The target was a LAGLIDADG family homing endonuclease from Nocardiaceae, or possibly one domain of it. Its binding site lay on a mostly helical stretch near the C-terminus, where nonpolar side chains were interspersed with polar and charged ones.

Target sequence: MELDLMYVAGFFDGEGSVGIYKGGQLGRTLRVQITQADSVRTREILKYCQTLWRGSISSLNKQKRRKALIWQTGGSGALEFLDDVCSRVVLKTEQVDLAIAWQKSRPVRVRDVGGRWQSWDADQQQLDEDVAALLSVMKTKDVLADSVLRETLTSLHFRIRALSSLV

Starting minibinder: RRRSEEERLERVVRRARRLVARGDDDAAERLVKRALRRVGDEDARETLIILLIFVRSIKLENRRARRRQ

The two are predicted to dock like this:
């Protein structure tokens, strides 16, 4: 099966989410997911996504609700997915753009003298928390209707570039 | 009431923007954090979170710009 990326982007706009979550030793990790009611066609769509962008498919049983399926991918799979759909999403454009910018600008982690991963700089830690919070708020706030949010997005993108470790 | 909460929120936004424009970034951050502790409405809370991120972003940009001069 081959699906048009326009179709996949529309499906993500309707049923998808993007965020950055604490994932252990490397701090926050980019994650993308799509949740949809279980059906033969849903399974086919999510298997197509898994084939292209990896990740896992799991079941979610909600109280008083039909069974749902979740496809989720992280790290490089999530970045590849977002890069592939970013020019085609409509509802989640700003979220996708912020997540891509954040992931692409991550500094290279180094080990300290004792062989442990070096802690993120305090400015980087605050940036990561602020990006995570803004992605969460954008799940419920309309960017086009909120001038403070638009200004904040602009400033946060500049901050991401300013803290980039790569020239 | 809802109208009263919206008016208070608008005042916090205006004051924080004014403080940032004057370079009083620490005062702006303190103002927004205080408002966050007092807010009950979820929409207002989300607006204050956005405003806090804005203030932090301007503060860090200004600090880094000065170090490069």
């Amino acid at each position: 099966m081959e699906l048009d990326l326009m179709y996949v982007a529309g499906f993500f706009d309707g049923e998808g989410s993007v965020g950055i979550y604490k994932g252990g030793q490397l701090g926050r990790t980019l994650r993308v997911q799509i949740t949809q009611a279980d059906s033969v066609r849903t399974r086919e769509i999510l298997k197509y996504c898994q084939t292209l962008w990896r990740g896992s498919i799991s079941s979610l049983n909600k109280q008083k609700r039909r069974k749902a399926l979740i496809w989720q991918t992280g790290g490089s799979g999530a970045l590849e997915f977002l890069d592939d759909v970013c020019s085609r999403v409509v509802l989640k454009t700003e979220q996708v753009d912020l997540a891509i910018a954040w992931q692409k600008s991550r500094p290279v982690r180094v080990r300290d003298v004792g062989g442990r991963w070096q802690s993120w700089d305090a400015d980087q830690q605050q940036l990561d928390e602020d990006v995570a919070a803004l992605l969460s708020v954008m799940k419920t706030k309309d960017v086009l209707a909120d001038s403070v949010l638009r200004e904040t997005l602009t400033s946060l993108h500049f901050r991401i570039r300013a803290l980039s470790s790569l020239v | 009431r809802r109208r009263s909460e919206e008016e208070r929120l608008e005042r916090v936004v205006r004051r924080a923007r004014r403080l940032v424009a004057r370079g009083d970034d620490d005062a702006a951050e303190r103002l927004v954090k205080r408002a966050l502790r007092r807010v009950g409405d979820e929409d207002a809370r989300e607006t204050l979170i956005i405003l806090l991120i804005f203030v932090r972003s301007i503060k860090l940009e200004n600090r880094r710009a000065r170090r490069r001069q």

All structures and outcomes described here were computed from models of the complex, not measured. The 69-residue binder met the target mainly through its third helix, which held every mutated position except 13 and 17 in the first helix. Residues numbered above 100 belong to the target. Each variant was made from, and compared with, the best design so far, called the reference.

The first variant was Glu46Asn+Ile50Val+Ile53Val. Glu46 had touched target Val137 and Lys141 and hydrogen-bonded to Thr140. Ile50 had rested on Val137, Val148, Leu149 and Thr152, and Ile53 on Asp130, Leu134, Thr152 and Leu156. The variant ranked about the same, so the starting design remained the reference. Asn46 lost Lys141 and Val50 lost Val137 and a backbone hydrogen bond to Thr152, while Val53 kept all its partners. Valine, branched at the β-carbon like isoleucine, apparently preserved enough of the fit.

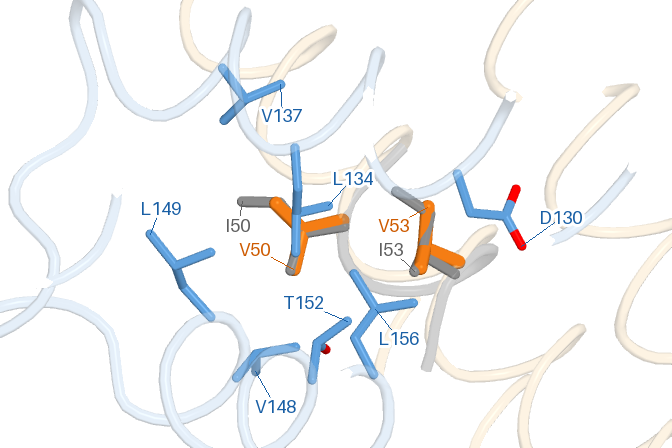
Ile50Val+Ile53Val near target Leu134, Val148 and Thr152, with old side chains gray, new ones orange and target residues blue. Each close-up shows one of several predicted models, with close polar atoms joined by dashes; the discussion ignores those that don't recur across predictions.

In Val13Ile+Glu46Asn, the valine had grazed target Val148, and the glutamate had met Val137, Thr140 and Lys141. The modelled interaction got stronger, and both mutations entered the reference. Ile13 still only brushed Val148, Asn46 retained just Val137, and binder Ile50 gained Lys141. These small shifts did not clearly explain the gain or single out either mutation.

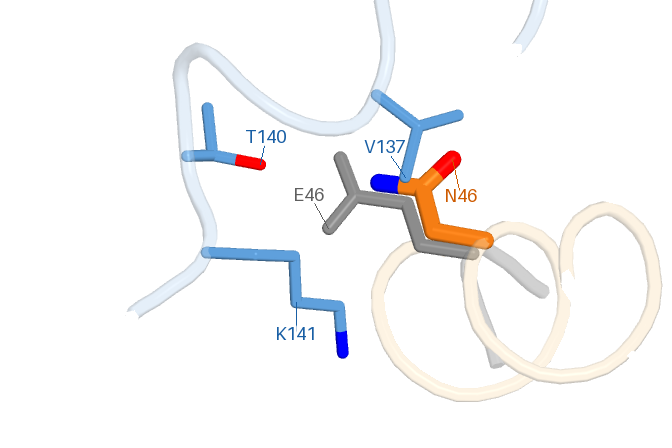
Glu46Asn beside target Val137, Thr140 and Lys141.

Ile49Val+Ile53Leu altered one isoleucine lying against target Val137 and another among Asp130, Leu134, Thr152 and Leu156. It ranked far worse. Val49 kept its contact, but Leu53 lost Thr152 and Leu156, and binder Ile50 and Phe54 also stopped packing against Thr152. Since valine had been tolerated at 53, branching may have mattered more there than volume, although Ile49Val could have contributed.

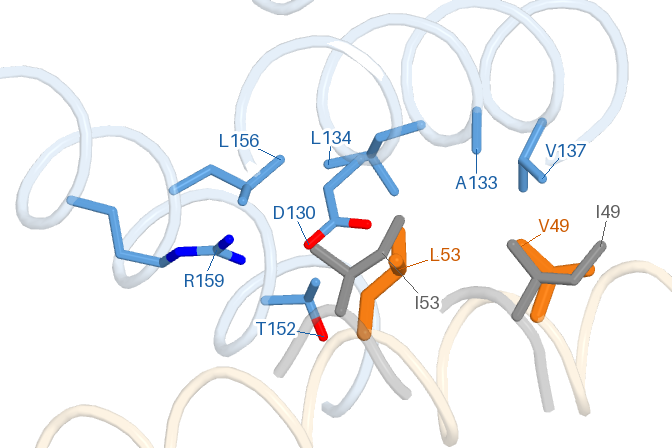
Ile49Val+Ile53Leu with target Leu134, Val137, Thr152 and Leu156.

Next came Leu51Pro+Arg56Val+Leu60Arg. Leu51 had skimmed target Val148, Arg56 had touched Gln126 and formed a salt bridge with Asp130, and Leu60 had leaned on Arg159 and Leu163. The modelled interaction became much weaker. The binder could not be placed reliably, leaving no contacts to interpret. Proline within a helix, removal of a salt bridge and a positive charge beside Arg159 were all plausible causes.

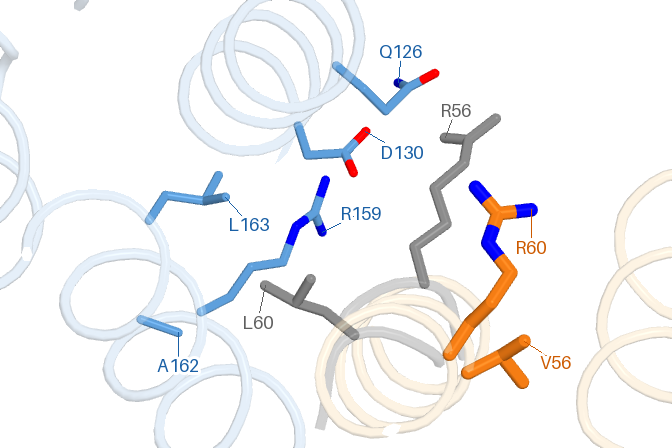
Arg56Val+Leu60Arg laid onto the reference pose, near target Asp130, Arg159 and Leu163.

Asp43Asn+Phe54Leu replaced an aspartate in marginal contact with target Lys141 and a ring set against Glu151 and Thr152. The ranking hardly moved, and the reference stood. Both new residues reproduced the old contacts, suggesting that neither the charge at 43 nor aromaticity at 54 was essential.

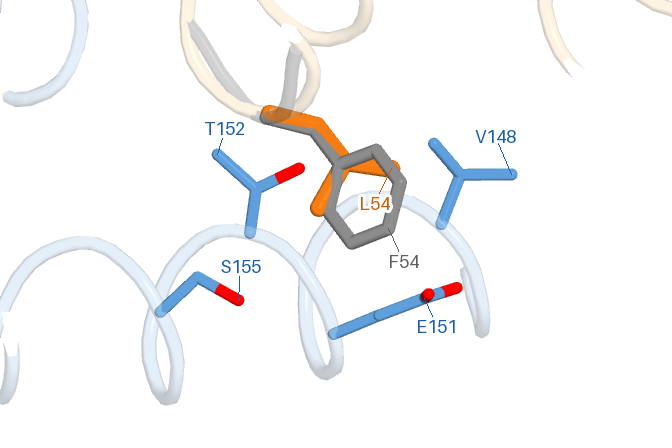
Phe54Leu beside target Glu151 and Thr152.

In Arg17Ala+Glu61Trp, the arginine had formed a salt bridge with target Glu151, and the glutamate had just reached Ser155 and Phe158. This variant ranked far worse. Neither replacement made a lasting contact, and binder Thr47 lost its hydrogen bond to Lys141. The missing salt bridge was a likely cost, inseparable here from the effect of the bulky tryptophan.

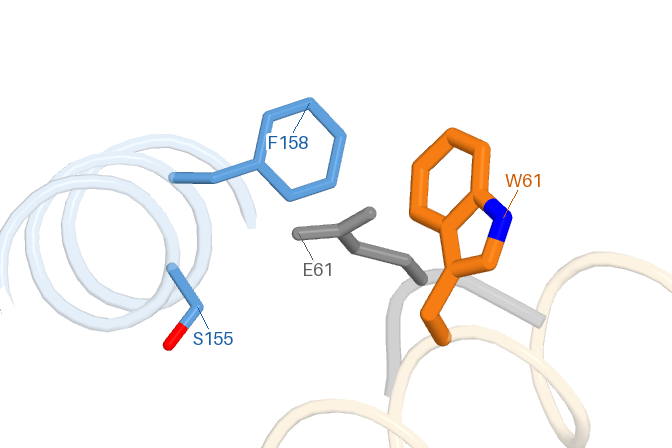
Glu61Trp near target Ser155 and Phe158.

Ser57Thr+Arg63Trp changed a serine that sat against target Ser155 and hydrogen-bonded to Arg159, along with an arginine paired with Asp123. The result was a much weaker modelled interaction. Thr57 kept the serine's contacts, whereas Trp63 found no stable partner. Elsewhere, binder Asn46 gained a hydrogen bond to Thr140 and Ile50 lost Lys141. Loss of the salt bridge offered the simplest explanation, though threonine's extra methyl group might also have fitted poorly.

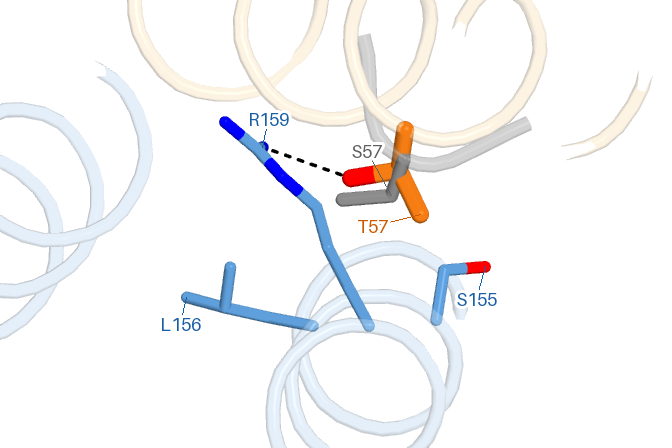
Ser57Thr with target Ser155, Leu156 and Arg159.

Leu51Ile+Ile53Lys involved the leucine at the edge of target Val148 and the isoleucine seated among Asp130, Leu134, Thr152 and Leu156. It ranked far worse than the reference and gave no dependable arrangement of the complex. Burying a lysine charge between the target's leucines was probably costly, even with Asp130 nearby.

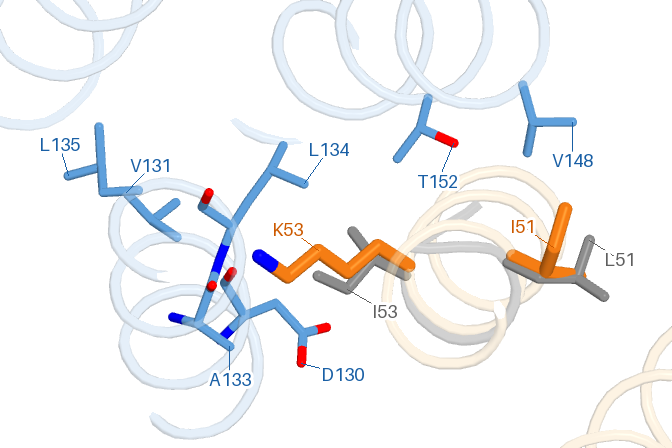
Leu51Ile+Ile53Lys laid onto the reference pose, near target Asp130, Leu134, Val148 and Thr152.

Arg17Ile+Phe54Trp+Glu61Asp changed the salt-bridge partner of target Glu151, the ring on Glu151 and Thr152, and the glutamate bordering Ser155 and Phe158. The modelled interaction weakened sharply. Ile17 and Asp61 had no persistent contacts, and Trp54 held only Thr152, although binder Asn46 picked up Thr140 and Lys141. Disengagement from Glu151 again seemed a likely cause, but position 61 had also changed both times.

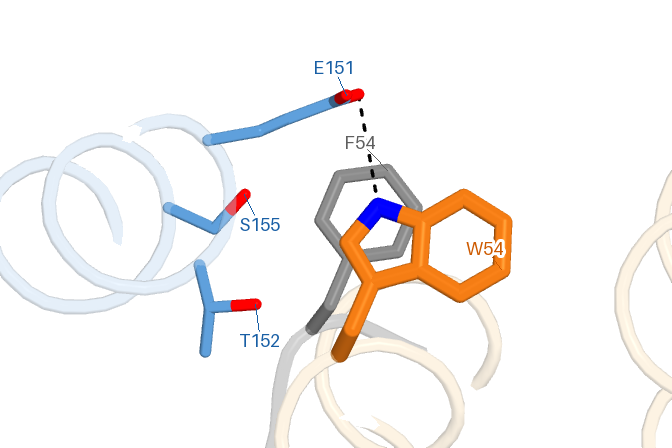
Phe54Trp near target Glu151, Thr152 and Ser155.

In Asp43Gln+Phe54Trp, the old residues had grazed target Lys141 and rested on Glu151 and Thr152, respectively. The variant ranked level with the reference and was not kept. Gln43 stayed marginal, and Trp54 now touched both of the phenylalanine's partners. The site could evidently accommodate tryptophan, which pointed to positions 17 and 61 for the preceding loss.

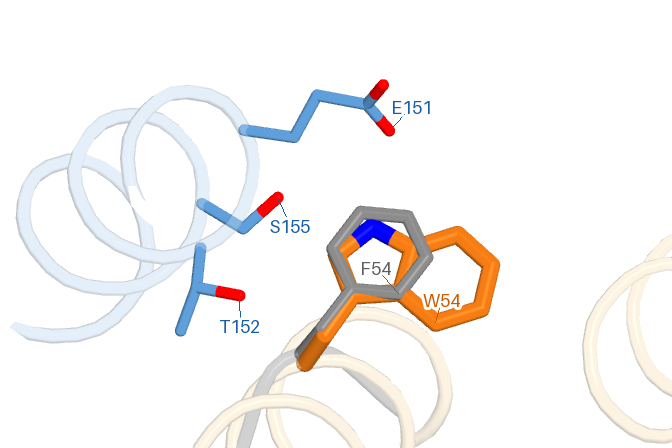
Phe54Trp with target Glu151, Thr152 and Ser155 alongside.

Arg17Phe+Phe54Tyr+Arg64Lys revisited the arginine and ring that met target Glu151, and added Arg64, which had touched Ala162 and hydrogen-bonded to its backbone. It ranked worse. Phe17 lay against Val148 in place of the salt bridge, Tyr54 kept Glu151 and Thr152, and Lys64 touched Ala162 without the hydrogen bond. The new nonpolar contact apparently did not repay the polar losses.

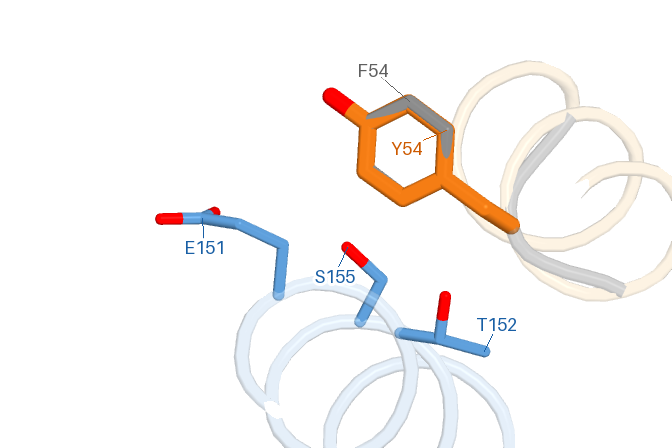
Phe54Tyr near target Glu151, Thr152 and Ser155.

In Phe54Tyr+Leu60Thr+Glu61Leu, the ring had covered target Glu151 and Thr152, the leucine had met Arg159 and Leu163, and the glutamate had brushed Ser155 and Phe158. The modelled interaction grew stronger, and this variant became the reference. Tyr54 added Ser155, Thr60 kept the leucine's partners, and Leu61 settled against Phe158. A nonpolar neighbour plausibly suited that aromatic ring better than a carboxylate, though none of the mutations was tested alone.

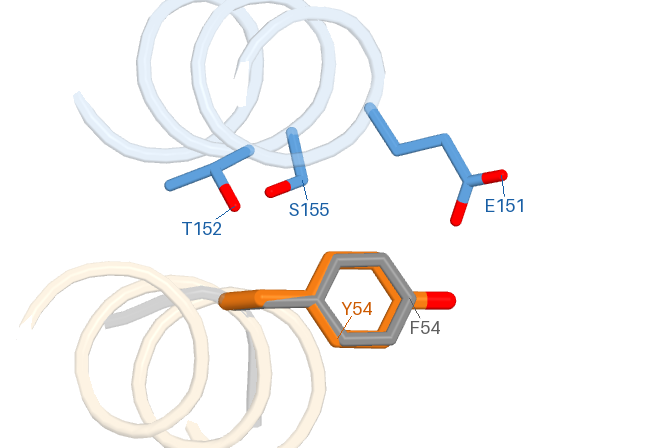
Phe54Tyr shown with target Glu151, Thr152 and Ser155.

Ile58Glu+Arg64Leu replaced an isoleucine in light contact with target Ser155 and the arginine bonded to the Ala162 backbone. Against the new reference it ranked far worse. Glu58 formed a salt bridge with Arg159, and Leu64 moved to Asp123, Gln124, Leu127 and Leu163. Despite further gains at Lys141 and Val148, binder Ile49 lost Val137, Ile50 its hydrogen bond to Thr152, and Ile53 its contact with Leu156. The helix seemed to have shifted at the expense of its central fit.

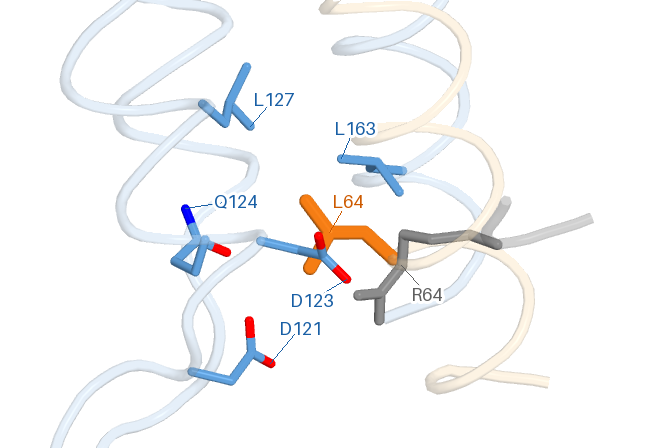
Arg64Leu near target Asp123, Leu127 and Leu163, with the old binder laid onto the new pose.

Leu51Glu+Ile53Lys returned to the leucine bordering target Val148 and the isoleucine between Leu134 and Leu156. A far weaker modelled interaction followed, with the binder's placement uncertain. Both variants containing Lys53 had now behaved alike, consistent with a penalty for buried charge, although each also altered position 51.

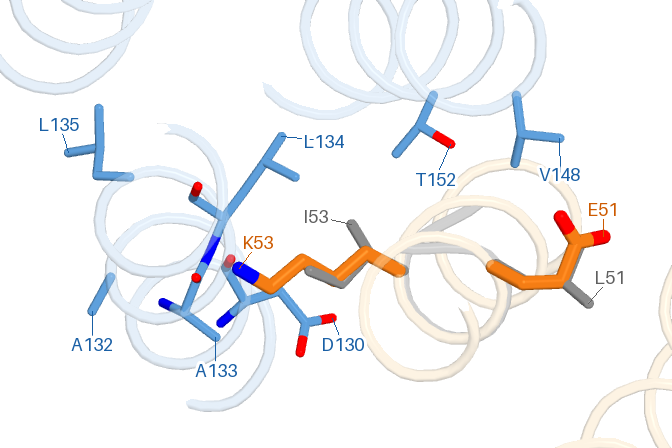
Leu51Glu+Ile53Lys laid onto the reference pose, near target Asp130, Leu134, Val148 and Thr152.

Ile50Val+Ile53Val+Ile58Glu changed the two central isoleucines around target Thr152 and the peripheral one near Ser155. The ranking was essentially unchanged, as was the reference. Val50 traded Val137 and Lys141 for Leu134, Val53 kept its partners, and Glu58 hydrogen-bonded to Ser155. Tolerance of Glu58 here suggested that the earlier shift had arisen from Leu64 or from the pair together.

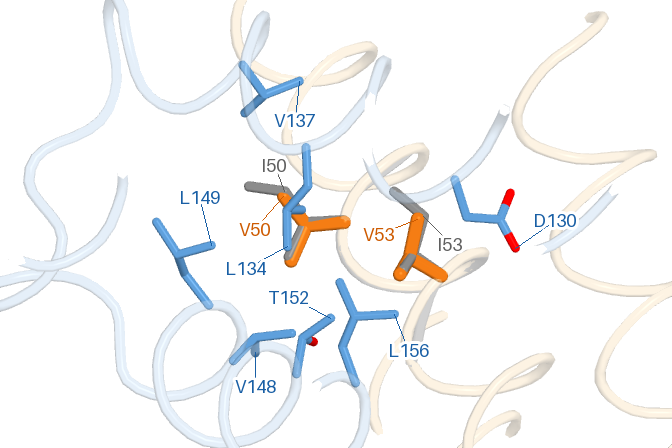
Ile50Val+Ile53Val among target Leu134, Val137, Leu149, Thr152 and Leu156.

In Arg17Lys+Asn46Leu+Ile50Leu, the arginine had paired with target Glu151, the asparagine had touched Val137, and the isoleucine had spanned Val137, Lys141, Val148, Leu149 and Thr152. The modelled interaction stayed about as strong, and the reference was retained. Lys17 preserved the salt bridge, Leu46 switched to Lys141, and Leu50 kept Val137, Val148, Leu149 and the backbone hydrogen bond. Binder Thr47 and Ile49 lost their contacts. Unlike the earlier replacements at 17, lysine was positive, supporting a role for charge there.

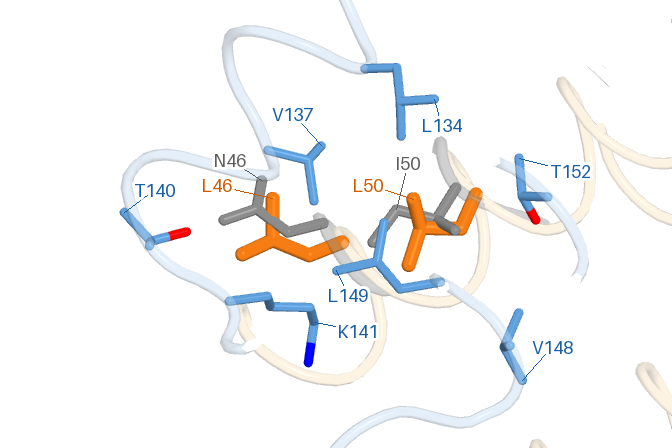
Asn46Leu+Ile50Leu beside target Val137, Lys141, Val148 and Leu149.

Thr47Val+Leu61Val+Arg64Tyr altered the residues hydrogen-bonded to target Lys141 and the Ala162 backbone, plus the leucine on Phe158. It ranked about equal and was not adopted. Val47 lost steady contact, Val61 touched Phe158 and Arg159, and Tyr64 hydrogen-bonded to Asp123 while lying against Ala162, Leu163 and Leu166. The tyrosine's broader contact may have offset losses around Lys141.

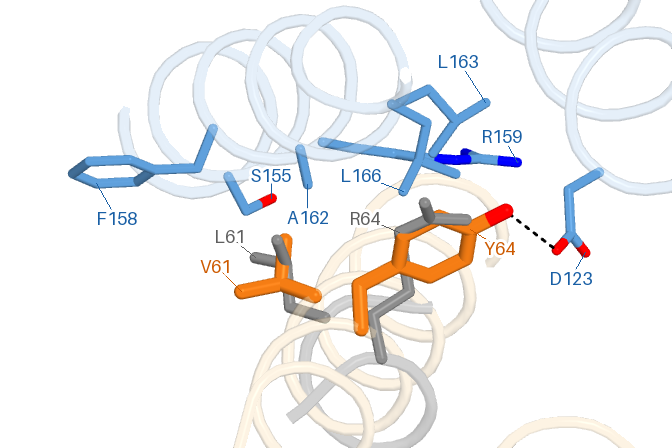
Leu61Val+Arg64Tyr near target Asp123, Phe158, Ala162 and Leu166.

Ile50Val+Ser57Glu changed the isoleucine spanning target Val137 to Thr152 and the serine next to Ser155 and Arg159. The modelled interaction got much weaker. Val50 kept Val137, Val148 and Leu149 but lost Lys141 and Thr152. Glu57 bonded to Ser155 and formed a salt bridge with Arg159, yet lay close to the like-charged Asp130, and binder Ile53, Tyr54 and Thr60 all lost some packing. Because Val50 had been tolerated before, repulsion and crowding at 57 were the likelier causes.

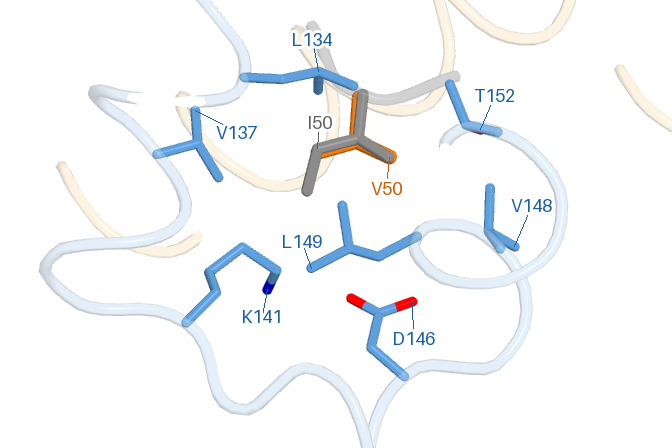
Ile50Val with target Val137, Val148, Leu149 and Thr152.

The best design overall carried Val13Ile+Glu46Asn+Phe54Tyr+Leu60Thr+Glu61Leu. It ranked far better than the start, and its interface was predicted with confidence.

Final sequence: RRRSEEERLERVIRRARRLVARGDDDAAERLVKRALRRVGDEDARNTLIILLIYVRSIKTLNRRARRRQ

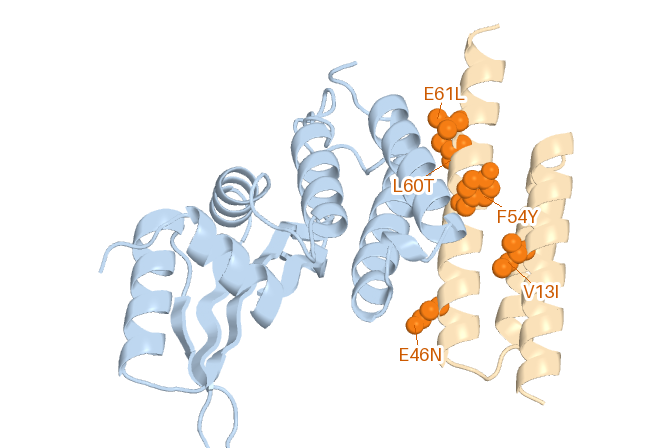
The final complex, with the target pale blue, the binder pale orange and side chains that differ from the start as orange spheres.

For this target, the predictions favored a helix centred on aliphatic residues at binder positions 50 and 53, covering target Leu134, Val137, Val148, Leu149, Thr152 and Leu156. Isoleucine or valine served at both, and leucine was tolerated only at 50. Position 54 accepted several large side chains over Glu151 and Thr152. The best design combined tyrosine there with threonine at 60 and leucine at 61 against Phe158, alongside Ile13 and Asn46.

Around that centre, the predictions favored a positive residue at binder position 17 for target Glu151, arginines at 56 and 63 for Asp130 and Asp123, a small serine at 57 by Arg159, and a hydrogen-bonding arginine or tyrosine at 64. Since mutations came in groups, these preferences remain inferences. The changes to avoid appeared to be charge at 53, a larger or acidic residue at 57, proline in the binding helix, removal of the flanking salt bridges, and new peripheral contacts that displace the central packing.